# Binding Translation Initiation Factor 1A

The target is translation initiation factor 1A from Candidatus Marsarchaeota group 2.

Target sequence: MVEANTPSDKELRKPAEGELLGVIIQLVGYDRAKVRCSDYKVRVCRIPGRMKKKIWLRENDIVLVAPWDFQSDTRGDIVYKYEKDEVRKLKSLGIQLPE

Starting minibinder: DEEDEEDEEDEEGEESEEEAYERIARARRQIDGIAEWMVEQGMSQREARRLAREFRRKVRSRRTRRRVMRRLKRRWERWKAAQ

The two are predicted to dock like this:
């Protein structure tokens, strides 16, 4: 049985082309975080101002990272934070989460 | 000018106007992040912000994005070499 869609229901965000799953391993300053990404690279990622105003990031949060075109192996932007229920859904789908 | 031409080969078929605007916005946000990173590397905030404004204006479409980023990288390398 499927409930009628409401504006608050969201499909689970999945990585788009060029995006990587990552786990925050360290907060670095006011607007950055070190993220270990699914390609096994650690990137210092910027937290966009729009996200900072609405979302608190913590160590061990699961996020999506968009690597920069410039220094793509070491830098990127955090573009999404998965909430705990969303992380549970990722796991239930068999998606390997970064550790 | 042939040197300024960019190919956006990573997209299949036509991109919607909404998707194109988002890719431009993402590129401009990346430029802001690069400028902040340049400050961390020793560039003054005023110089970095001027650079970001200059390069954000240059990103007018997805077609110009790659060229703009190459030029930004070259500007950074020139600045770093002068230190």
């Amino acid at each position: 049985m499927v409930e009628a869609n409401t504006p608050s229901d969201k499909e689970l965000r999945k990585p788009a082309e060029g995006e990587l799953l990552g786990v925050i391993i360290q907060l670095v300053g006011y607007d950055r975080a070190k993220v270990r990404c699914s390609d096994y690279k650690v990137r210092v990622c910027r937290i966009p101002g729009r996200m900072k105003k609405k979302i608190w990031l913590r160590e061990n949060d699961i996020v999506l990272v968009a690597p920069w075109d410039f220094q793509s192996d070491t830098r990127g932007d955090i573009v999404y934070k998965y909430e705990k229920d969303e992380v549970r859904k990722l796991k239930s789908l068999g998606i390997q989460l970064p550790e | 000018d042939e040197e300024d031409e960019e190919d956006e080969e990573d997209e299949e078929g036509e991109e919607s106007e909404e998707e194109a605007y988002e890719r431009i916005a993402r590129a401009r946000r990346q430029i802001d992040g690069i400028a902040e990173w340049m400050v961390e590397q020793g560039m003054s905030q005023r110089e970095a912000r001027r650079l970001a404004r200059e390069f954000r204006r240059k990103v007018r479409s997805r077609r110009t994005r790659r060229r703009v980023m190459r030029r930004l990288k070259r500007r950074w390398e020139r600045w770093k070499a002068a230190q």

Every structure and binding effect here comes from a computer model, not from measurement.

## Helices 2 and 4 against the target's surface

Q: Is there any binding benefit from the swaps E36N and R65A?

A: None, they are a predicted liability, so the starting design remains the parent, the one to beat. Asn36 on helix 2 removes a negative charge near the target's Asp31, but Ala65 on helix 4 cannot keep arginine's salt bridge to target Asp69. The variant has no reliable placement, so its contacts are unknown.

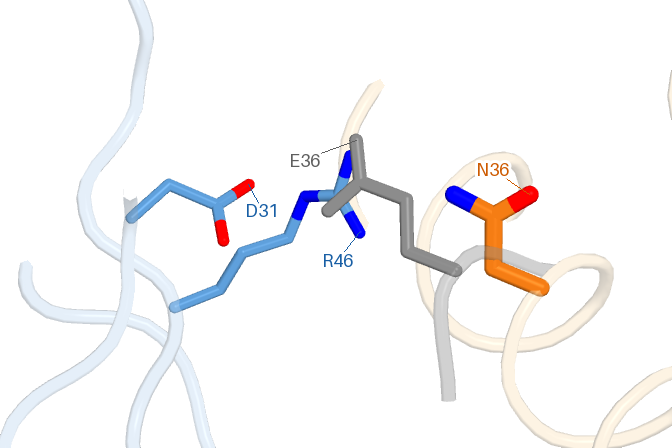
E36N near target Asp31 and Arg46, with the old side chain gray, the new one orange and target residues blue. These views use one predicted model apiece and draw its polar contacts as dashes; some don't hold up in repeat predictions, and the text doesn't count them.

Q: Do R29M, Q30R and G33M make a better or a worse binder?

A: A worse one, by prediction. In the parent's helix 2, Arg29 makes a backbone hydrogen bond to target Arg46, Gln30 rests on target Trp68 and hydrogen-bonds to Asp69's backbone, and Gly33 grazes Arg46 and Trp68. Added bulk may crowd this patch, though the docking is uncertain.

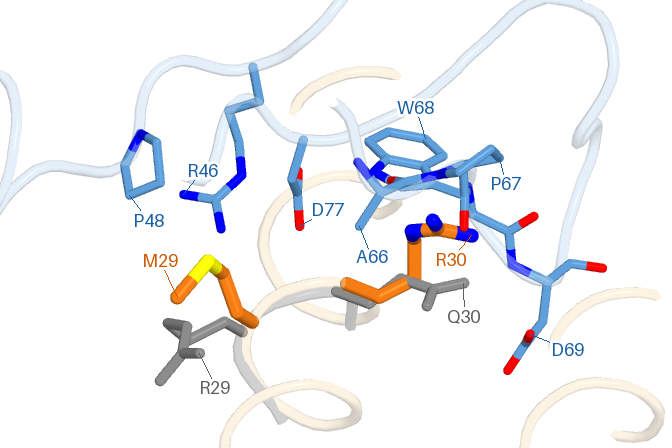
Q30R and R29M overlaid on the parent's pose, near target Arg46, Trp68 and Asp69.

Q: How do R29K and K73L look for binding?

A: Poor: predicted binding deteriorates, and no dependable pose emerges. Lys29 retains a positive charge that sat close to target Arg50, while Leu73 replaces a helix 4 lysine lying against target Phe70.

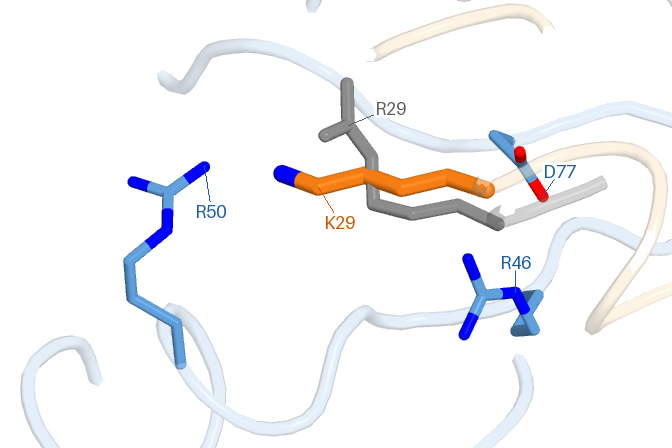
R29K beside target Arg46 and Arg50.

Q: Do Q30I, I34V and R65M cost us anything?

A: Yes, the model expects lost binding and cannot place the variant securely. Position 30 loses its polar amide, position 65 loses the charge that paired with target Asp69, and valine is smaller than the helix 2 isoleucine that covered target Trp68 and Phe70.

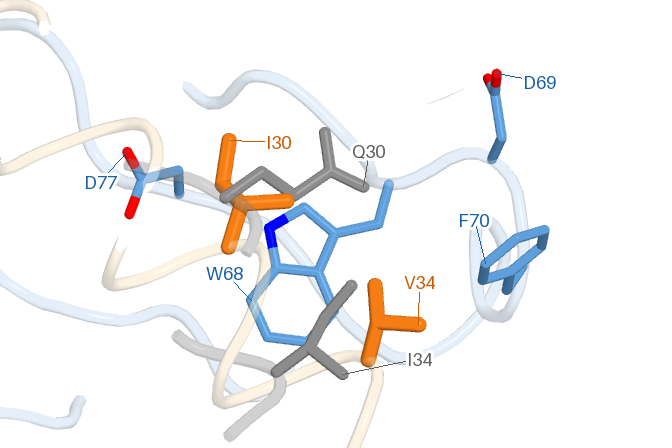
Q30I and I34V near target Trp68, Asp69 and Phe70.

Q: Would the binder bind better or worse after I34S and E40A?

A: Worse, the prediction suggests, with an unsettled pose. Serine offers little surface to those aromatic rings, and alanine cannot replace the salt bridges from helix 2's Glu40 to target Arg32 and Arg75.

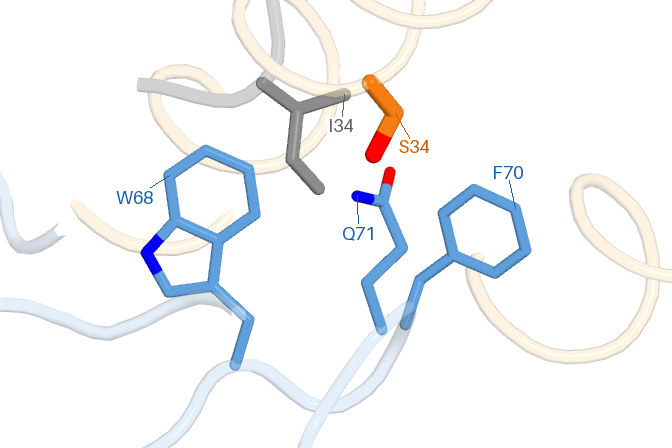
I34S beside target Trp68, Phe70 and Gln71.

Q: Weaker or stronger with Q30D and E40V?

A: Weaker, as modelled, and without a trustworthy docking. Valine gives up the same salt bridges, while Asp30 could bring a negative charge uncomfortably near target Asp69.

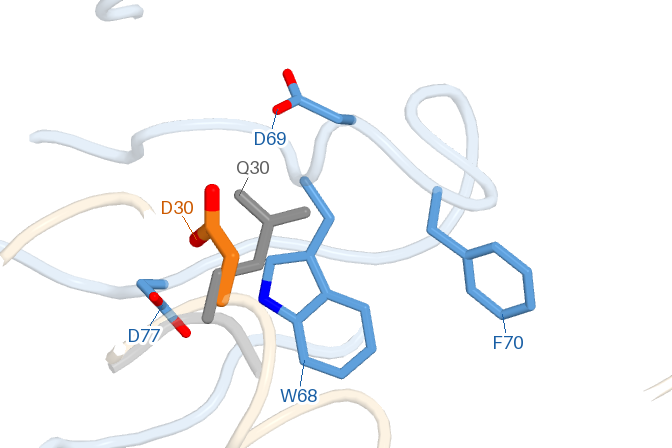
Q30D overlaid on the parent's pose, near target Trp68 and Asp69.

Q: Does binding benefit from G33E, W37I and W76Y?

A: No, the set is a computed liability. The parent's Trp37, on helix 2, spans target Trp68, Phe70, Gln71 and Arg75, and Trp76, on helix 4, leans on Phe70. Smaller replacements may cover less, and Glu33 adds bulk and charge, but the unresolved pose leaves the cause open.

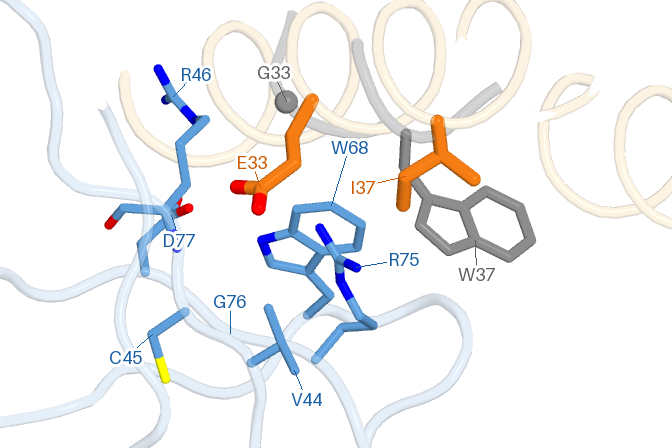
W37I and G33E overlaid on the parent's pose, near target Arg46, Trp68 and Arg75.

Q: Would you judge the binder better or worse with Q30H and E36S?

A: The model judges it worse and finds no convincing fit. Ser36 should ease repulsion from target Asp31, but histidine's rigid ring may not reproduce glutamine's hold on target Trp68 and Asp69.

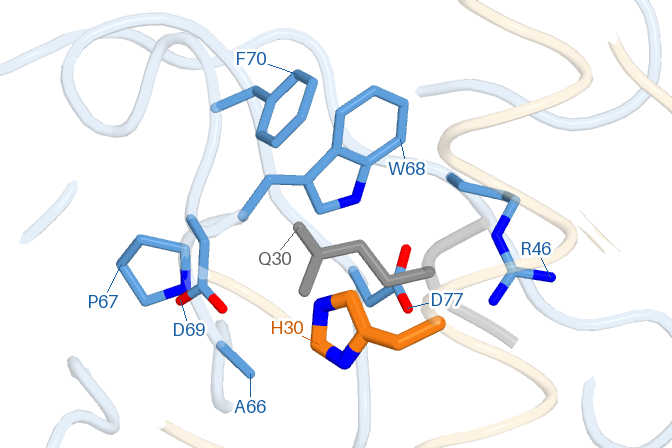
Q30H among target Arg46, Trp68 and Asp69.

## The target's arginines

Q: How does binding look with R29D, Q30H and E36D?

A: Poor in the prediction, with placement again doubtful. Asp29 could in principle complement target Arg50, but it arrives with histidine in place of Gln30 and a shorter acid at position 36, which faced target Asp31.

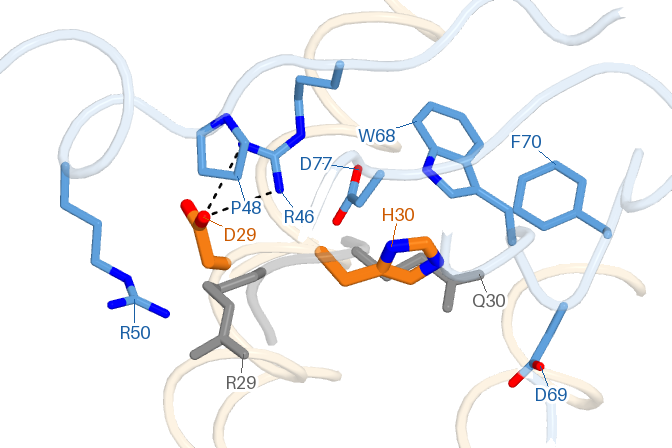
Q30H and R29D near target Arg46, Arg50 and Trp68.

Q: Is there a cost to R29D, E40Q and W76V?

A: No, predicted binding gains, and this variant becomes the parent. Asp29 keeps the backbone hydrogen bond to target Arg46, nestles against Pro48 and Arg50, and forms a salt bridge with Arg50. Meanwhile Gln40 only brushes target Arg32 and Arg75, and Val76 lets go of Phe70. Turning repulsion into attraction at position 29 plausibly outweighs those losses.

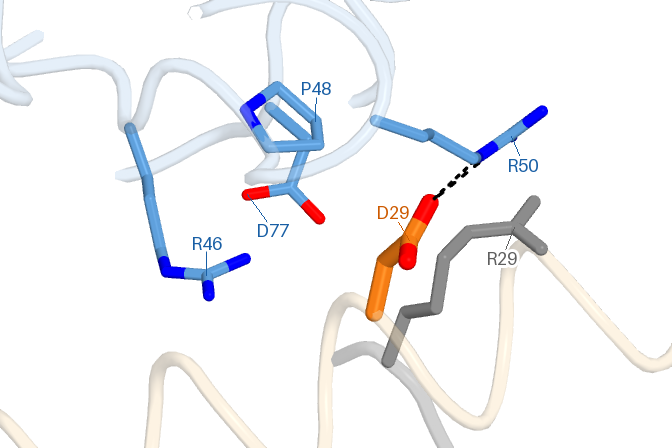
R29D with target Arg46, Pro48 and Arg50.

Q: Better or worse after E22D and D32G?

A: Much worse, the model says, leaving no credible pose. On helix 2, the parent's Glu22 pairs with target Arg50 and Asp32 skims Arg46. A shorter acid may fall short of its partner, and glycine may loosen the helix.

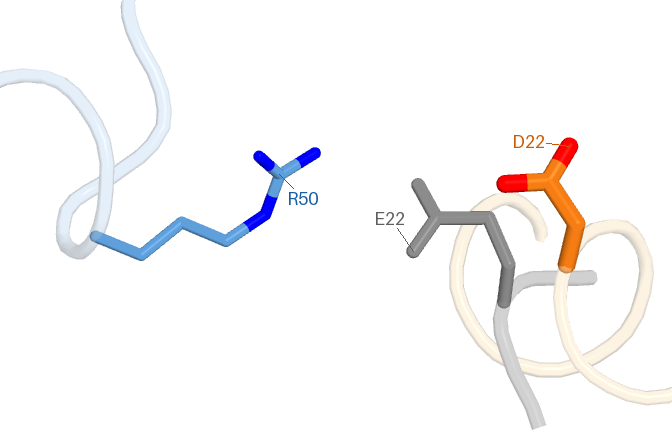
E22D beside target Arg50.

Q: Is the binder weaker or stronger with Q40E and V76W?

A: Far stronger by prediction, and both swaps carry forward. Glu40 regains its salt bridges to target Arg32 and Arg75, Trp76 returns to Phe70, and the binder's Gln30 and Met69 settle against target Asp69. This parent differs from the start only by R29D, which isolates that charge reversal as a modelled gain.

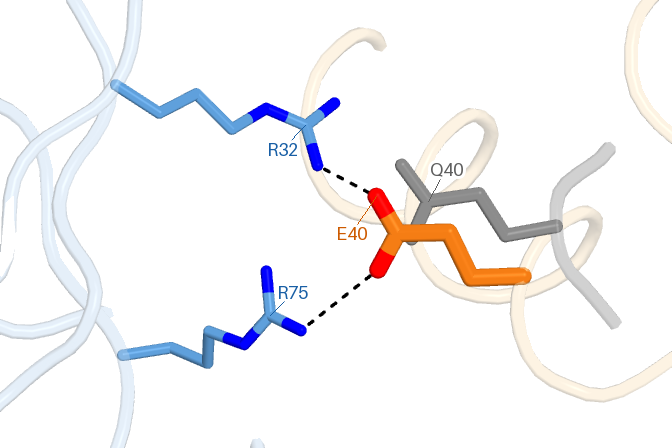
Q40E with target Arg32 and Arg75.

## Around the target's Phe70

Q: Any benefit from I34E and K80L?

A: Yes, a predicted benefit, giving a new parent. Glu34 still lies against target Trp68 and Phe70 and adds a hydrogen bond to Phe70's backbone. Leu80, on helix 4, reaches Phe70, where lysine had no lasting contact. The binder's Met38 also joins that ring, while Gln30 trades its packing and backbone bond at target Asp69 for a side-chain hydrogen bond. Either swap could be responsible.

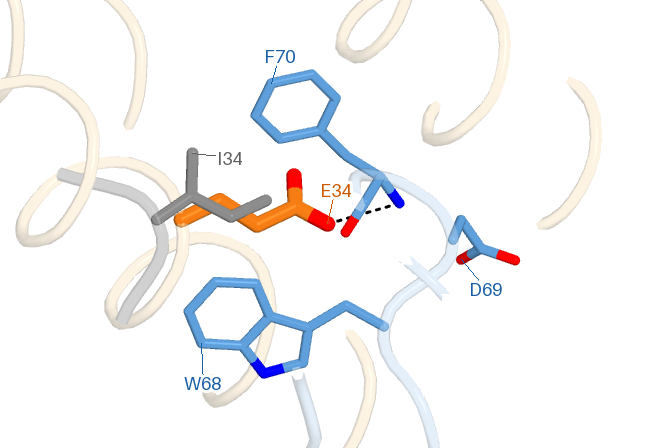
I34E with target Trp68, Asp69 and Phe70.

Q: Do E34D and E40A leave us a better or a worse binder?

A: A far worse one, as computed. Asp34 touches both aromatic rings but loses the backbone hydrogen bond, perhaps for lack of reach, and Ala40 drops the salt bridge to target Arg32. The binder's Gln30 regains its bond to Asp69's backbone, but Arg26 and Asp29 lose packing against target Glu19, Pro48 and Arg50.

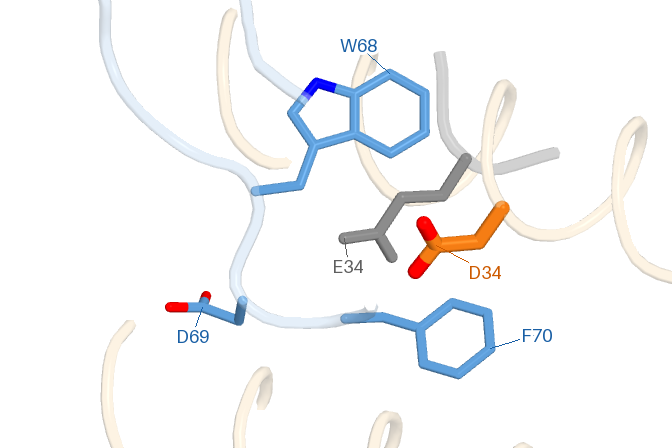
E34D with target Trp68, Asp69 and Phe70.

Q: What is the outlook for E22S and K73R?

A: Very poor: modelled binding falls sharply. Arg73 rests on target Phe70 as lysine did, whereas Ser22 abandons the salt bridge to target Arg50. That lost pairing is the likelier cause, though it is not tested alone.

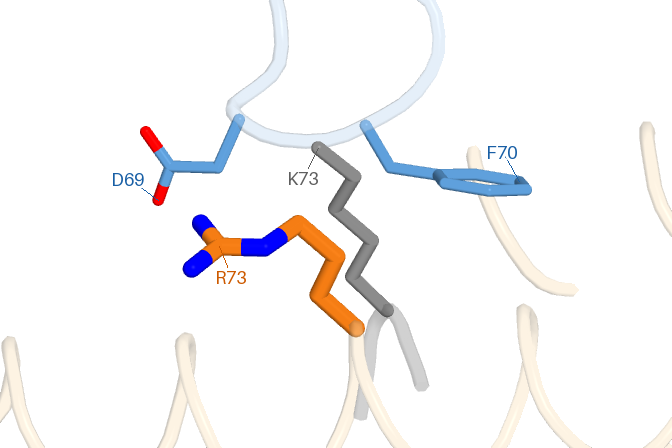
K73R beside target Asp69 and Phe70.

## The Arg50 edge and the aromatic loop

Q: Do we pay anything for A25R and K73G?

A: Yes, a large predicted loss, with no firm pose. The parent's Ala25, on helix 2, sits against target Arg50, where arginine would bring bulk and like charge. Gly73 removes a side chain that touched target Phe70 and may weaken helix 4.

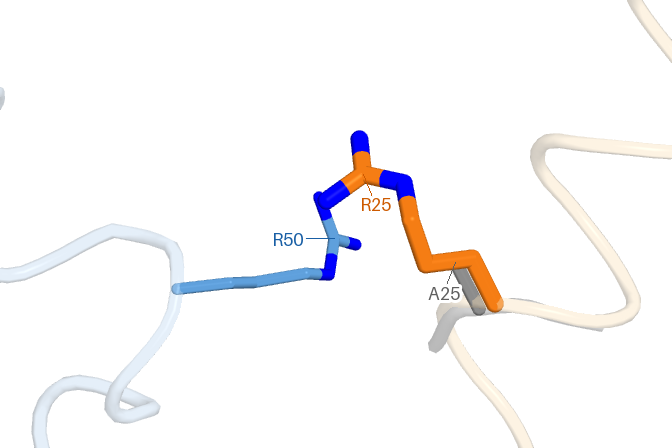
A25R overlaid on the parent's pose, beside target Arg50.

Q: Should binding be better or worse after A25Q and R26D?

A: Far worse, apparently, and the model cannot settle on a placement. Glutamine may crowd target Arg50. The parent's Arg26, on helix 2, sits near target Arg13 but touches Val79 and forms a salt bridge with Glu19, which aspartate would probably repel.

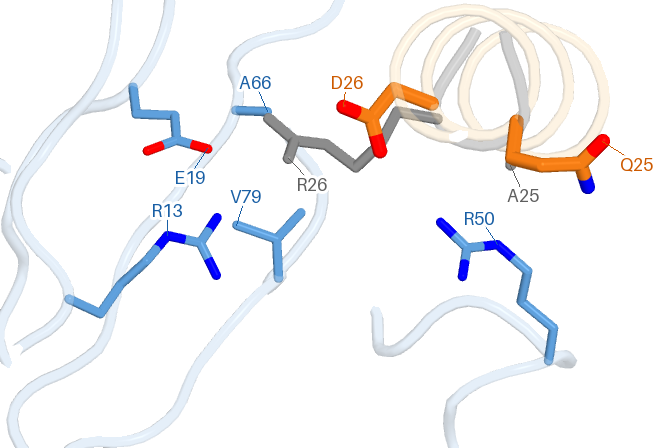
R26D and A25Q overlaid on the parent's pose, near target Arg13, Glu19, Arg50 and Val79.

Q: Weaker or stronger, given E34T and R62K?

A: Weaker, by prediction. Position 62, on helix 4, has no stable target contact either way. Thr34 still touches target Phe70 but loses Trp68 and the backbone hydrogen bond, making it the likelier cause. The binder's Trp37 and Met38 slip from target Arg75 and Phe70 respectively, and Gln30's bond shifts back to Asp69's backbone.

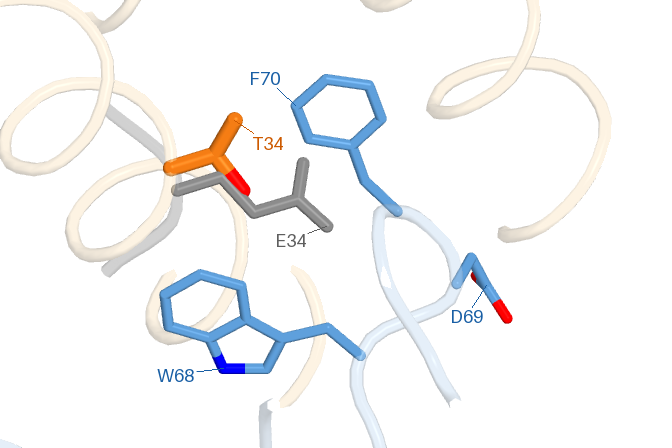
E34T with target Trp68, Asp69 and Phe70.

## What the target wants

The best design carries R29D, I34E and K80L, and is predicted to bind far better than the start, with a confidently modelled interface.

Final sequence: DEEDEEDEEDEEGEESEEEAYERIARARDQIDGEAEWMVEQGMSQREARRLAREFRRKVRSRRTRRRVMRRLKRRWERWLAAQ

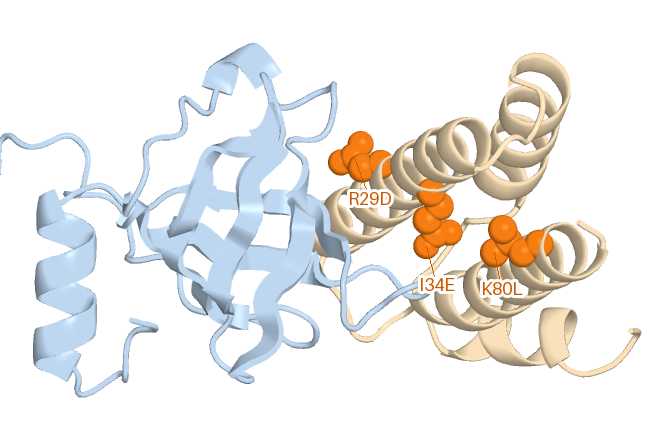
The final complex, target pale blue and binder pale orange, with side chains that differ from the start as orange spheres.

The predictions favor acids facing the target's arginines: binder Glu22 and Asp29 at Arg50, with a small Ala25 between them, and Glu40 at Arg32. Binder Arg26 and Arg65 answer target Glu19 and Asp69.

They also favor broad coverage of the target's aromatic loop. Binder Gln30 and Glu34 combine packing on Trp68 with hydrogen bonds to the loop, while Trp37, Met38, Lys73, Trp76, Glu77 and Leu80 surround Phe70.

The modelled results argue against positive charge or bulk near target Arg50, shortening binder Glu22 or Glu34, neutralizing Glu40, replacing Gln30 and putting glycine into the helices. Because swaps come in groups, these cautions are inferences, and R29D has the clearest individual support.